Biochemist: The target is an SCP2 domain-containing protein from land plants (Embryophyta), with this sequence: MASTSTLKSAALLDQMKLHLASDAGKELSKKINFVYQFNISPKKIGIEEEIFTVDLKKGEVIKGACEGKPDATFSFKDEDFVKVATGKMNPQMAFMRGAMKIKGSLSAAQKFTPDIFPKPSKM

The binder is an antibody Fv that starts as: VH: QVQLVQSGAEVKKPGASVKVSCKASGYTFTDYFMHWVRQAPGQGLEWMGYIRANRGSTKYNEKFRGKATMTSDTSASTAYMELSSLRSDDTAVYYCARLNPASREFKYWGQGTTVTVSS VL: DIVMTQSPSTLSASVGDRVTITCKASQDIEDDLAWYQQKPGKAPKLLISDASTRASGVPSRFSGSGSGTEFTLTISSLQPDDFATYFCQQDYNSYETFGQGTKLEIK

Folding the sequences together gives this model.
Amino acid sequence: MASTSTLKSAALLDQMKLHLASDAGKELSKKINFVYQFNISPKKIGIEEEIFTVDLKKGEVIKGACEGKPDATFSFKDEDFVKVATGKMNPQMAFMRGAMKIKGSLSAAQKFTPDIFPKPSKM
Amino acid sequence: QVQLVQSGAEVKKPGASVKVSCKASGYTFTDYFMHWVRQAPGQGLEWMGYIRANRGSTKYNEKFRGKATMTSDTSASTAYMELSSLRSDDTAVYYCARLNPASREFKYWGQGTTVTVSS
Amino acid sequence: DIVMTQSPSTLSASVGDRVTITCKASQDIEDDLAWYQQKPGKAPKLLISDASTRASGVPSRFSGSGSGTEFTLTISSLQPDDFATYFCQQDYNSYETFGQGTKLEIK
């Protein structure tokens, strides 16, 4: 993902992929058990976006659109995704401020937390 | 800018086959699904199916299973749709269209390819 | 399969009229409905996504409403450029279906 993307977010999604392969990540995937799509734009939401699928039912992180209907779709600009993924911005506040846009199940979206990313000190 | 450019019009006899191309530009072809939609003369729009560009997986409207074959060439950013055993009622305009993954609608369409099947 | 039924099939109206086109789904599709305008010899043009969100560059006289099984497209003051065929489309289950179309003709 990072080798085929100009987004800082791509490296974080690679780290999520590795985390989800761990025992802790597999337990978290089973607990959440949703399919998410992330539309991440370099500077402005909806412009030149790159698409990523986080399928927690399968424990997969892939580049590209979800084949079926995801449980929730998140739209970010790159820097805001990085802030949320690294814990510098609370997901609820990101939504309230328009830094994160959501389509789909609100209950599924609420289960998106920074815990799906590896903790910074571990990397 | 996203563009979908289709191959030119085709005139075929019954029993022949035709392969329509759709060349994509302005986006990462392998991230998206390409859909095909037909419109017979004076008729409405009819969804035919899609192909996932990077893996070749397809989903067909059952009406077109066995009639249409969708493929792609990722190195050329091009999707193809082949119609076999053409009949006069296959005469239509065939569109490629890219589904917008955020809102799940077709914002980007090819210009259409007219296929005419006549004796 | 989710069947999308449009009404009316043909609508005659004059410039300045308010017109309404209805689309009915055979099952609940939430707000997963789009509206398109198509002129002869041209590809469809997106007007409305998510039942009510106007696409960029679409005049404000076009509006969409509804959820679940019934949806409407309204043109508040018909202009000469608006005489065309209109289609609804659902994407609730990733098996796309279109309504049969509504032809809007000059009266």

Where do they meet?

Structural biologist: The structures and binding effects here are all computed and would need experiments to confirm them. Numbering is sequential along each chain, with no antibody scheme, and heavy or light marks a binder residue.

The site spans several target strands and the loop from Gly64 to Lys69. Heavy Asp31 pairs with target Lys63, heavy Phe33 lies along the loop, and heavy Tyr32 and Pro101 rest on target Ile51. Acidic light-chain residues form salt bridges with target Lys69 and Lys103. Each round is compared with the parent sequence, the best design so far.

Biochemist: What does heavy p.Ser57Arg do in CDR-H2?

Structural biologist: It is predicted to be beneficial and joins the parent sequence. Serine only grazes target Glu67, whereas arginine lies against it and forms a salt bridge. That pairing probably outweighs the like charge of nearby target Lys58.

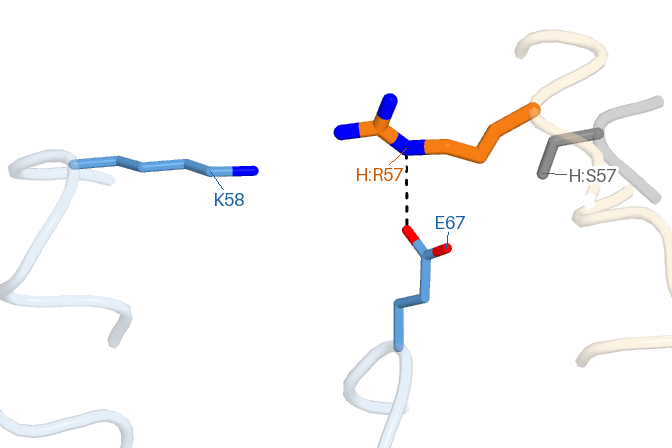
Heavy p.Ser57Arg with target Lys58 and Glu67, showing the old side chain in gray, the new one in orange and target residues in blue. Dashes in these pictures mark polar contacts in a single prediction; a bond that most other predictions lack is treated as absent in the text.

Biochemist: And heavy p.Asp31Leu, in CDR-H1?

Structural biologist: This is predicted to be strongly deleterious. Aspartate pairs with target Lys63, rests on Gly64 and makes a backbone-to-backbone hydrogen bond with Ala65. Leucine has no charge to offer the lysine, but the variant cannot be placed reliably, so its contacts are unknown.

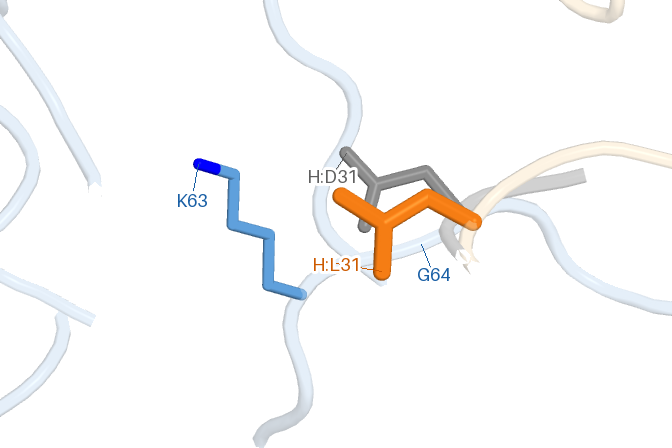
Heavy p.Asp31Leu beside target Lys63 and Gly64.

Biochemist: How does light p.Tyr92Glu fare in CDR-L3?

Structural biologist: It is predicted to be harmful. Tyrosine brushes target Lys69, and glutamate finds no lasting partner despite its complementary charge. Elsewhere, heavy Arg98 gains a salt bridge with target Glu48, while heavy Arg104 stops resting on Lys69. That loss may contribute.

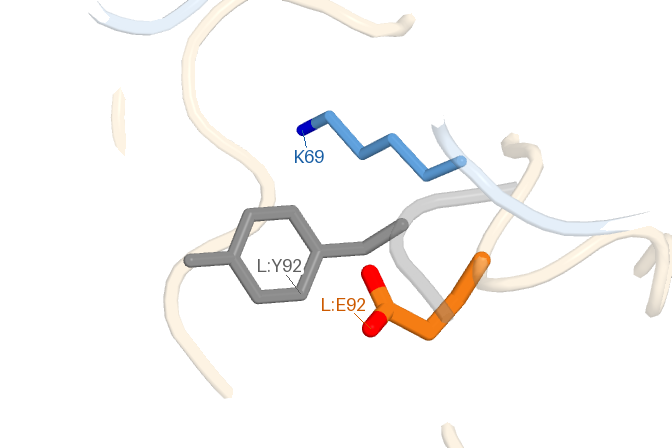
Light p.Tyr92Glu near target Lys69.

Biochemist: What about heavy p.Asp31Glu?

Structural biologist: The substitution is predicted to be deleterious. Glutamate keeps the contacts with target Lys63, Gly64 and Ala65, and light Ser94 gains a hydrogen bond to the target Lys69 backbone. The contacts don't explain the decline, though the extra methylene may fit less comfortably.

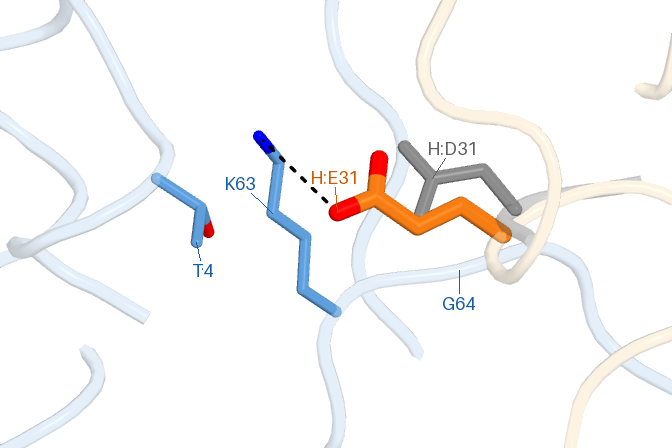
Heavy p.Asp31Glu with target Thr4, Lys63 and Gly64.

Biochemist: In CDR-H3, what comes of heavy p.Arg104Trp?

Structural biologist: A large harmful effect is predicted. Arginine lies against target Lys69, while the tryptophan variant yields no trustworthy arrangement of the complex. A rigid, neutral ring may be a poor replacement for a flexible, charged chain here.

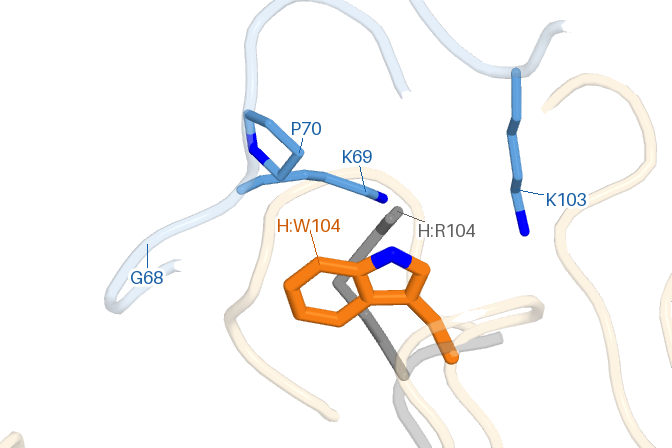
Heavy p.Arg104Trp amid target Gly68, Lys69, Pro70 and Lys103.

Biochemist: And heavy p.Arg57Tyr?

Structural biologist: It is predicted to be very harmful. Tyrosine cannot reproduce arginine's salt bridge with target Glu67, and the binder's placement becomes uncertain. The original serine lacks that bridge too, so the ring's bulk may add a penalty.

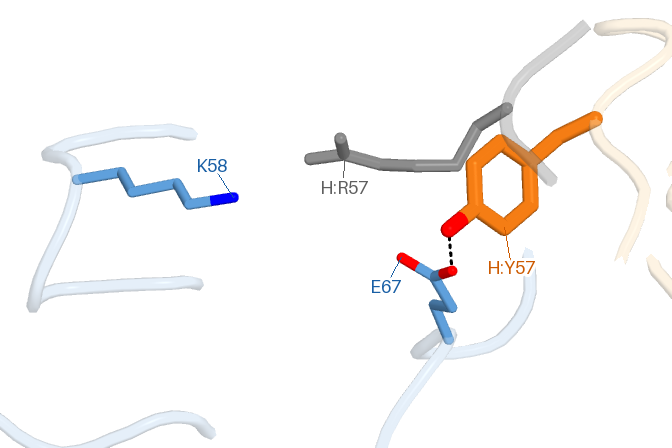
Heavy p.Arg57Tyr beside target Lys58 and Glu67.

Biochemist: What happens with light p.Glu30Tyr, in CDR-L1?

Structural biologist: The prediction is strongly deleterious. Glutamate forms a salt bridge with target Lys69, and with tyrosine no dependable model of the complex emerges. I infer that the negative charge matters here.

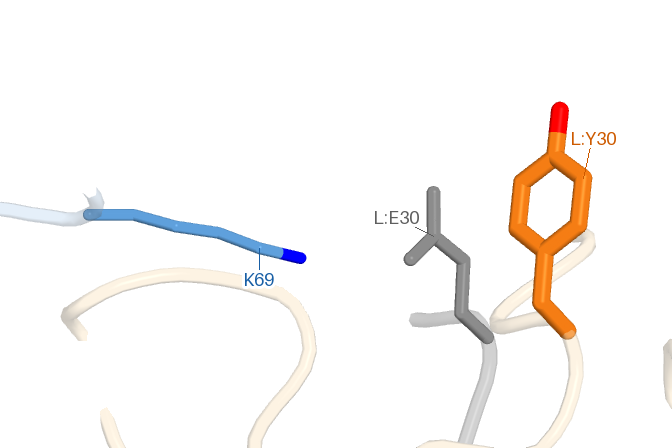
Light p.Glu30Tyr near target Lys69.

Biochemist: How about heavy p.Arg52Trp, in CDR-H2?

Structural biologist: That is predicted to be severely harmful. Arginine hydrogen-bonds to the target backbone at Lys63 and Ala65. The variant's contacts can't be assigned with confidence, but an indole probably cannot match the reach and multiple donors of arginine.

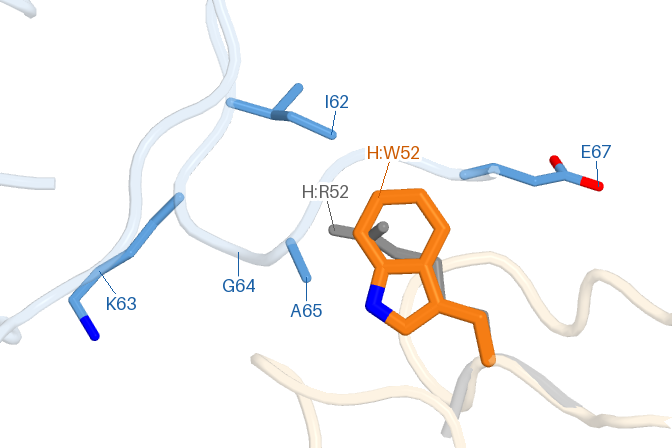
Heavy p.Arg52Trp, laid onto the parent's pose, with target Ile62, Lys63, Gly64, Ala65 and Glu67.

Biochemist: What does the round with heavy p.Phe33His show?

Structural biologist: This CDR-H1 substitution is predicted to be deleterious. Phenylalanine covers target Ala65, Cys66 and Glu67. Histidine hydrogen-bonds to the Cys66 backbone but lies only against Glu67.

Heavy Tyr50 trades its packing and hydrogen bond with target Glu67 for a bond to that residue's backbone. Heavy Arg104 comes off target Lys69, while light Tyr92 and Ser94 gain hydrogen bonds to it. The new polar contacts apparently don't repay the lost packing.

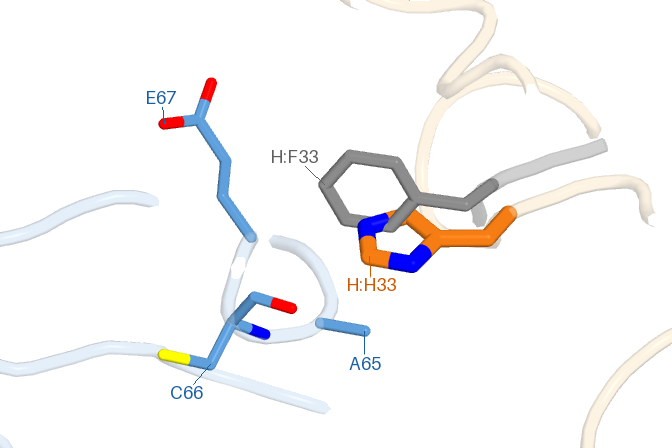
Heavy p.Phe33His with target Ala65, Cys66 and Glu67.

Biochemist: And heavy p.Pro101Ser, in CDR-H3?

Structural biologist: It is predicted to be highly beneficial, and the parent sequence now carries it alongside heavy Arg57. Proline rests on target Ile51. Serine instead hydrogen-bonds to target Glu49 and, through its backbone, to Gln37 and Asn39. Replacing proline frees a backbone NH and adds a small hydroxyl, which plausibly suits this polar patch.

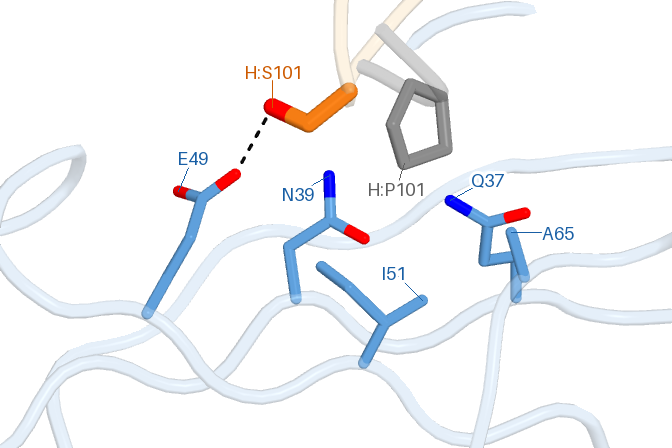
Heavy p.Pro101Ser among target Gln37, Asn39, Glu49, Ile51 and Ala65.

Biochemist: What is the effect of light p.Ser94Thr, in CDR-L3?

Structural biologist: It is predicted to be neutral, so serine stays. Either residue only skims target Glu67 and Gly68, seemingly leaving the added methyl little to do.

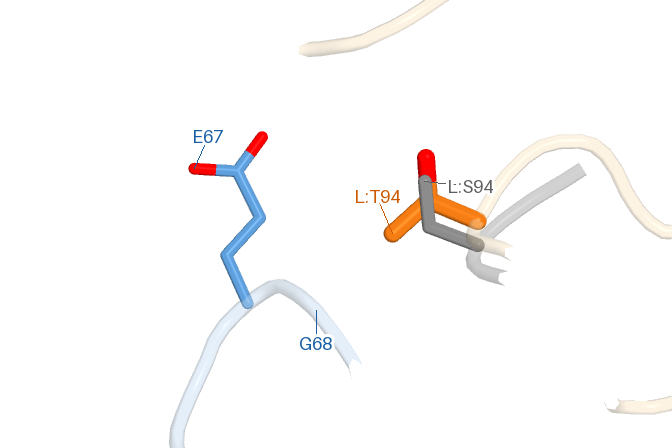
Light p.Ser94Thr near target Glu67 and Gly68.

Biochemist: How does heavy p.Asp31Leu fare in this parent sequence?

Structural biologist: Again it is predicted to be very harmful. Aspartate now adds packing and a hydrogen bond to the backbone at target Ile51. Leucine touches Lys63 and Gly64 and keeps the Ala65 backbone bond, but loses the salt bridge and the Ile51 contacts, the likely cost. Heavy Phe33 also slips off target Ala65, and a salt bridge gained between light Asp32 and target Lys103 doesn't compensate.

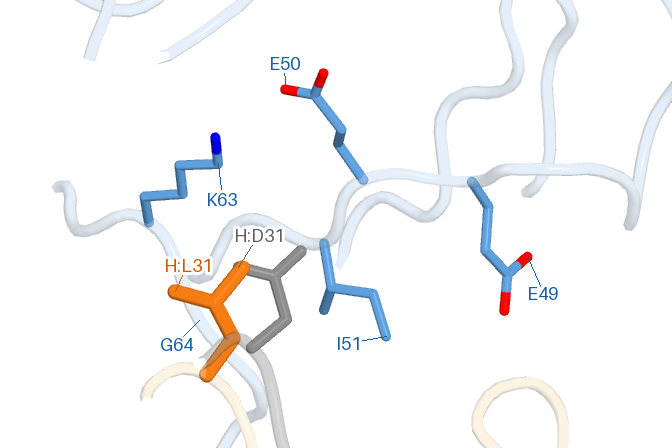
Heavy p.Asp31Leu with target Glu49, Glu50, Ile51, Lys63 and Gly64.

Biochemist: What about heavy p.Arg104Asp?

Structural biologist: The charge reversal is predicted to be strongly deleterious. In this parent, arginine hydrogen-bonds to the target backbone at Glu67 and Gly68 and lies along Lys69. Aspartate hardly reaches Lys69, and light Glu30 loses its salt bridge to that lysine. With tryptophan also faring badly, the position seems to need a long, flexible hydrogen-bond donor, even beside a positive charge.

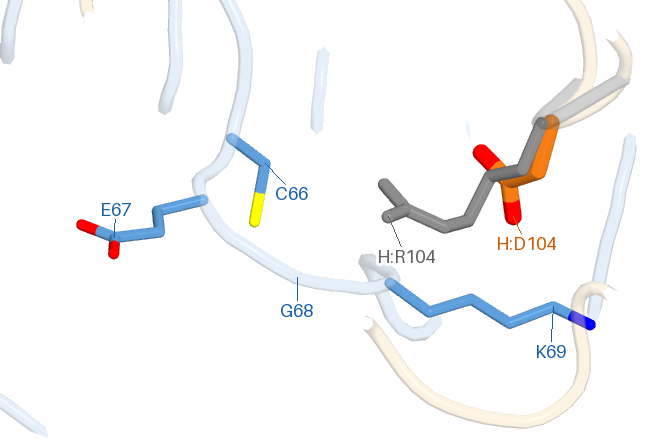
Heavy p.Arg104Asp beside target Cys66, Glu67, Gly68 and Lys69.

Biochemist: And heavy p.Asn54Gln, in CDR-H2?

Structural biologist: This one is predicted to be harmless, without a clear gain, and is not kept. Neither amide holds a steady contact with the target, which probably explains the indifference.

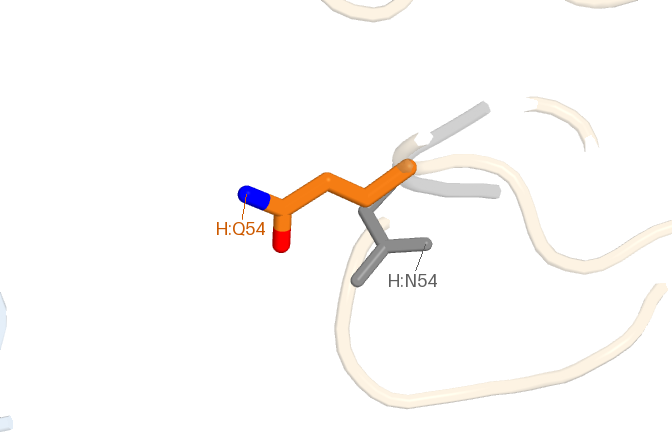
Heavy p.Asn54Gln, with no target residue close enough to be drawn.

Biochemist: What does heavy p.Asp31Thr do?

Structural biologist: It is predicted to be highly deleterious. Aspartate engages target Ile51, Lys63, Gly64 and Ala65, whereas the threonine variant has no reliable placement. Together with leucine and glutamate, this suggests that both negative charge and short length count.

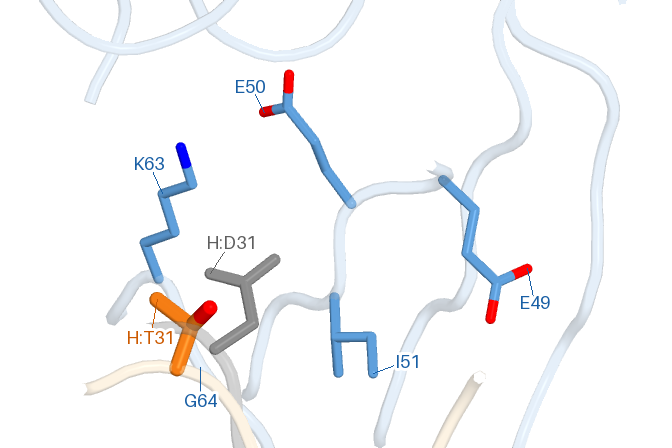
Heavy p.Asp31Thr with target Glu49, Glu50, Ile51, Lys63 and Gly64.

Biochemist: How does heavy p.Ser101Asn turn out?

Structural biologist: A harmful effect is predicted. Asparagine keeps the hydrogen bonds to target Gln37 and Glu49 and presses against Glu49 and Ile51, but loses the backbone bond to Asn39. Heavy Phe33 also loses its packing against target Ala65. The larger side chain may nudge CDR-H3 out of the position serine allows.

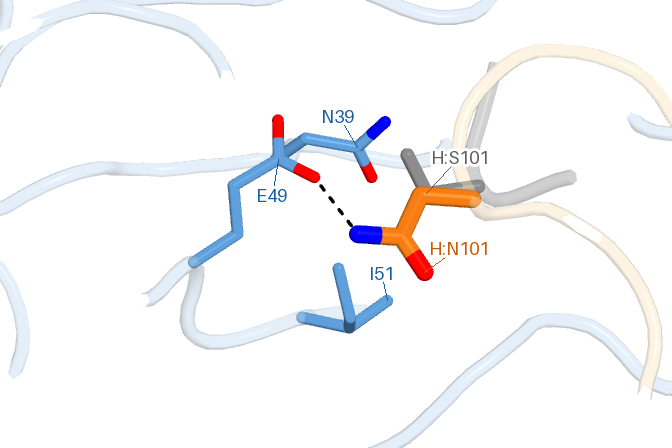
Heavy p.Ser101Asn near target Asn39, Glu49 and Ile51.

Biochemist: And heavy p.Phe33Trp?

Structural biologist: It is predicted to be neutral, and phenylalanine stays. In this parent, phenylalanine covers target Ala65 and Glu67. Tryptophan also covers Cys66 and hydrogen-bonds to the Ala65 backbone, for no net gain. Given the histidine result, a sizeable hydrophobic ring seems to matter more than an added hydrogen bond.

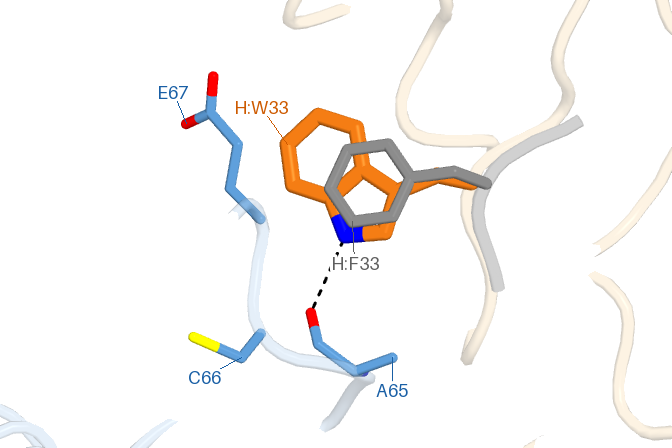
Heavy p.Phe33Trp with target Ala65, Cys66 and Glu67.

Biochemist: Which design is best overall?

Structural biologist: Heavy p.Ser57Arg + p.Pro101Ser, with the light chain unchanged. It is predicted to be far better than the start, and its interface is modelled with confidence. Its sequence is: VH: QVQLVQSGAEVKKPGASVKVSCKASGYTFTDYFMHWVRQAPGQGLEWMGYIRANRGRTKYNEKFRGKATMTSDTSASTAYMELSSLRSDDTAVYYCARLNSASREFKYWGQGTTVTVSS VL: DIVMTQSPSTLSASVGDRVTITCKASQDIEDDLAWYQQKPGKAPKLLISDASTRASGVPSRFSGSGSGTEFTLTISSLQPDDFATYFCQQDYNSYETFGQGTKLEIK

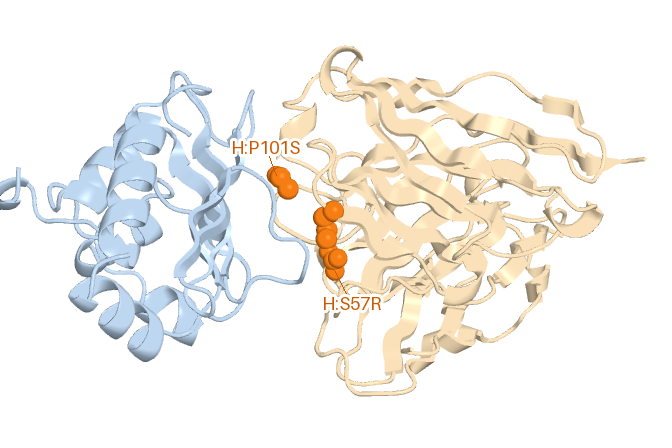
The whole final complex, with the target pale blue, the binder pale orange and the side chains of heavy p.Ser57Arg + p.Pro101Ser as orange spheres.

Biochemist: So what does this target want from a binder?

Structural biologist: The predictions favor charges matched locally around the target loop. That means aspartate at heavy 31 for target Lys63, arginine at heavy 57 for Glu67, and glutamate at light 30 for Lys69. They also favor hydrogen bonds involving backbone: heavy Arg52 and Arg104 reach the loop's main chain, while a small serine at heavy 101 offers its own to target Gln37 and Asn39 and also bonds to Glu49. Heavy 33 suits phenylalanine or tryptophan lying over the loop.

Heavy Tyr32 on target Glu49 and Ile51, heavy Tyr50 on Glu67, light Asp32 on Lys69 and light Asp50 on Lys103 complete the modelled interface, though no round tests them. Conservative substitutions at heavy 54 and light 94 make little difference.

The predictions argue against neutralizing or lengthening heavy Asp31, putting bulky aromatics in place of the interface arginines or light Glu30, and using histidine at heavy 33 or proline or asparagine at heavy 101. They also disfavor acids at heavy 104 and light 92, even though a target lysine lies nearby.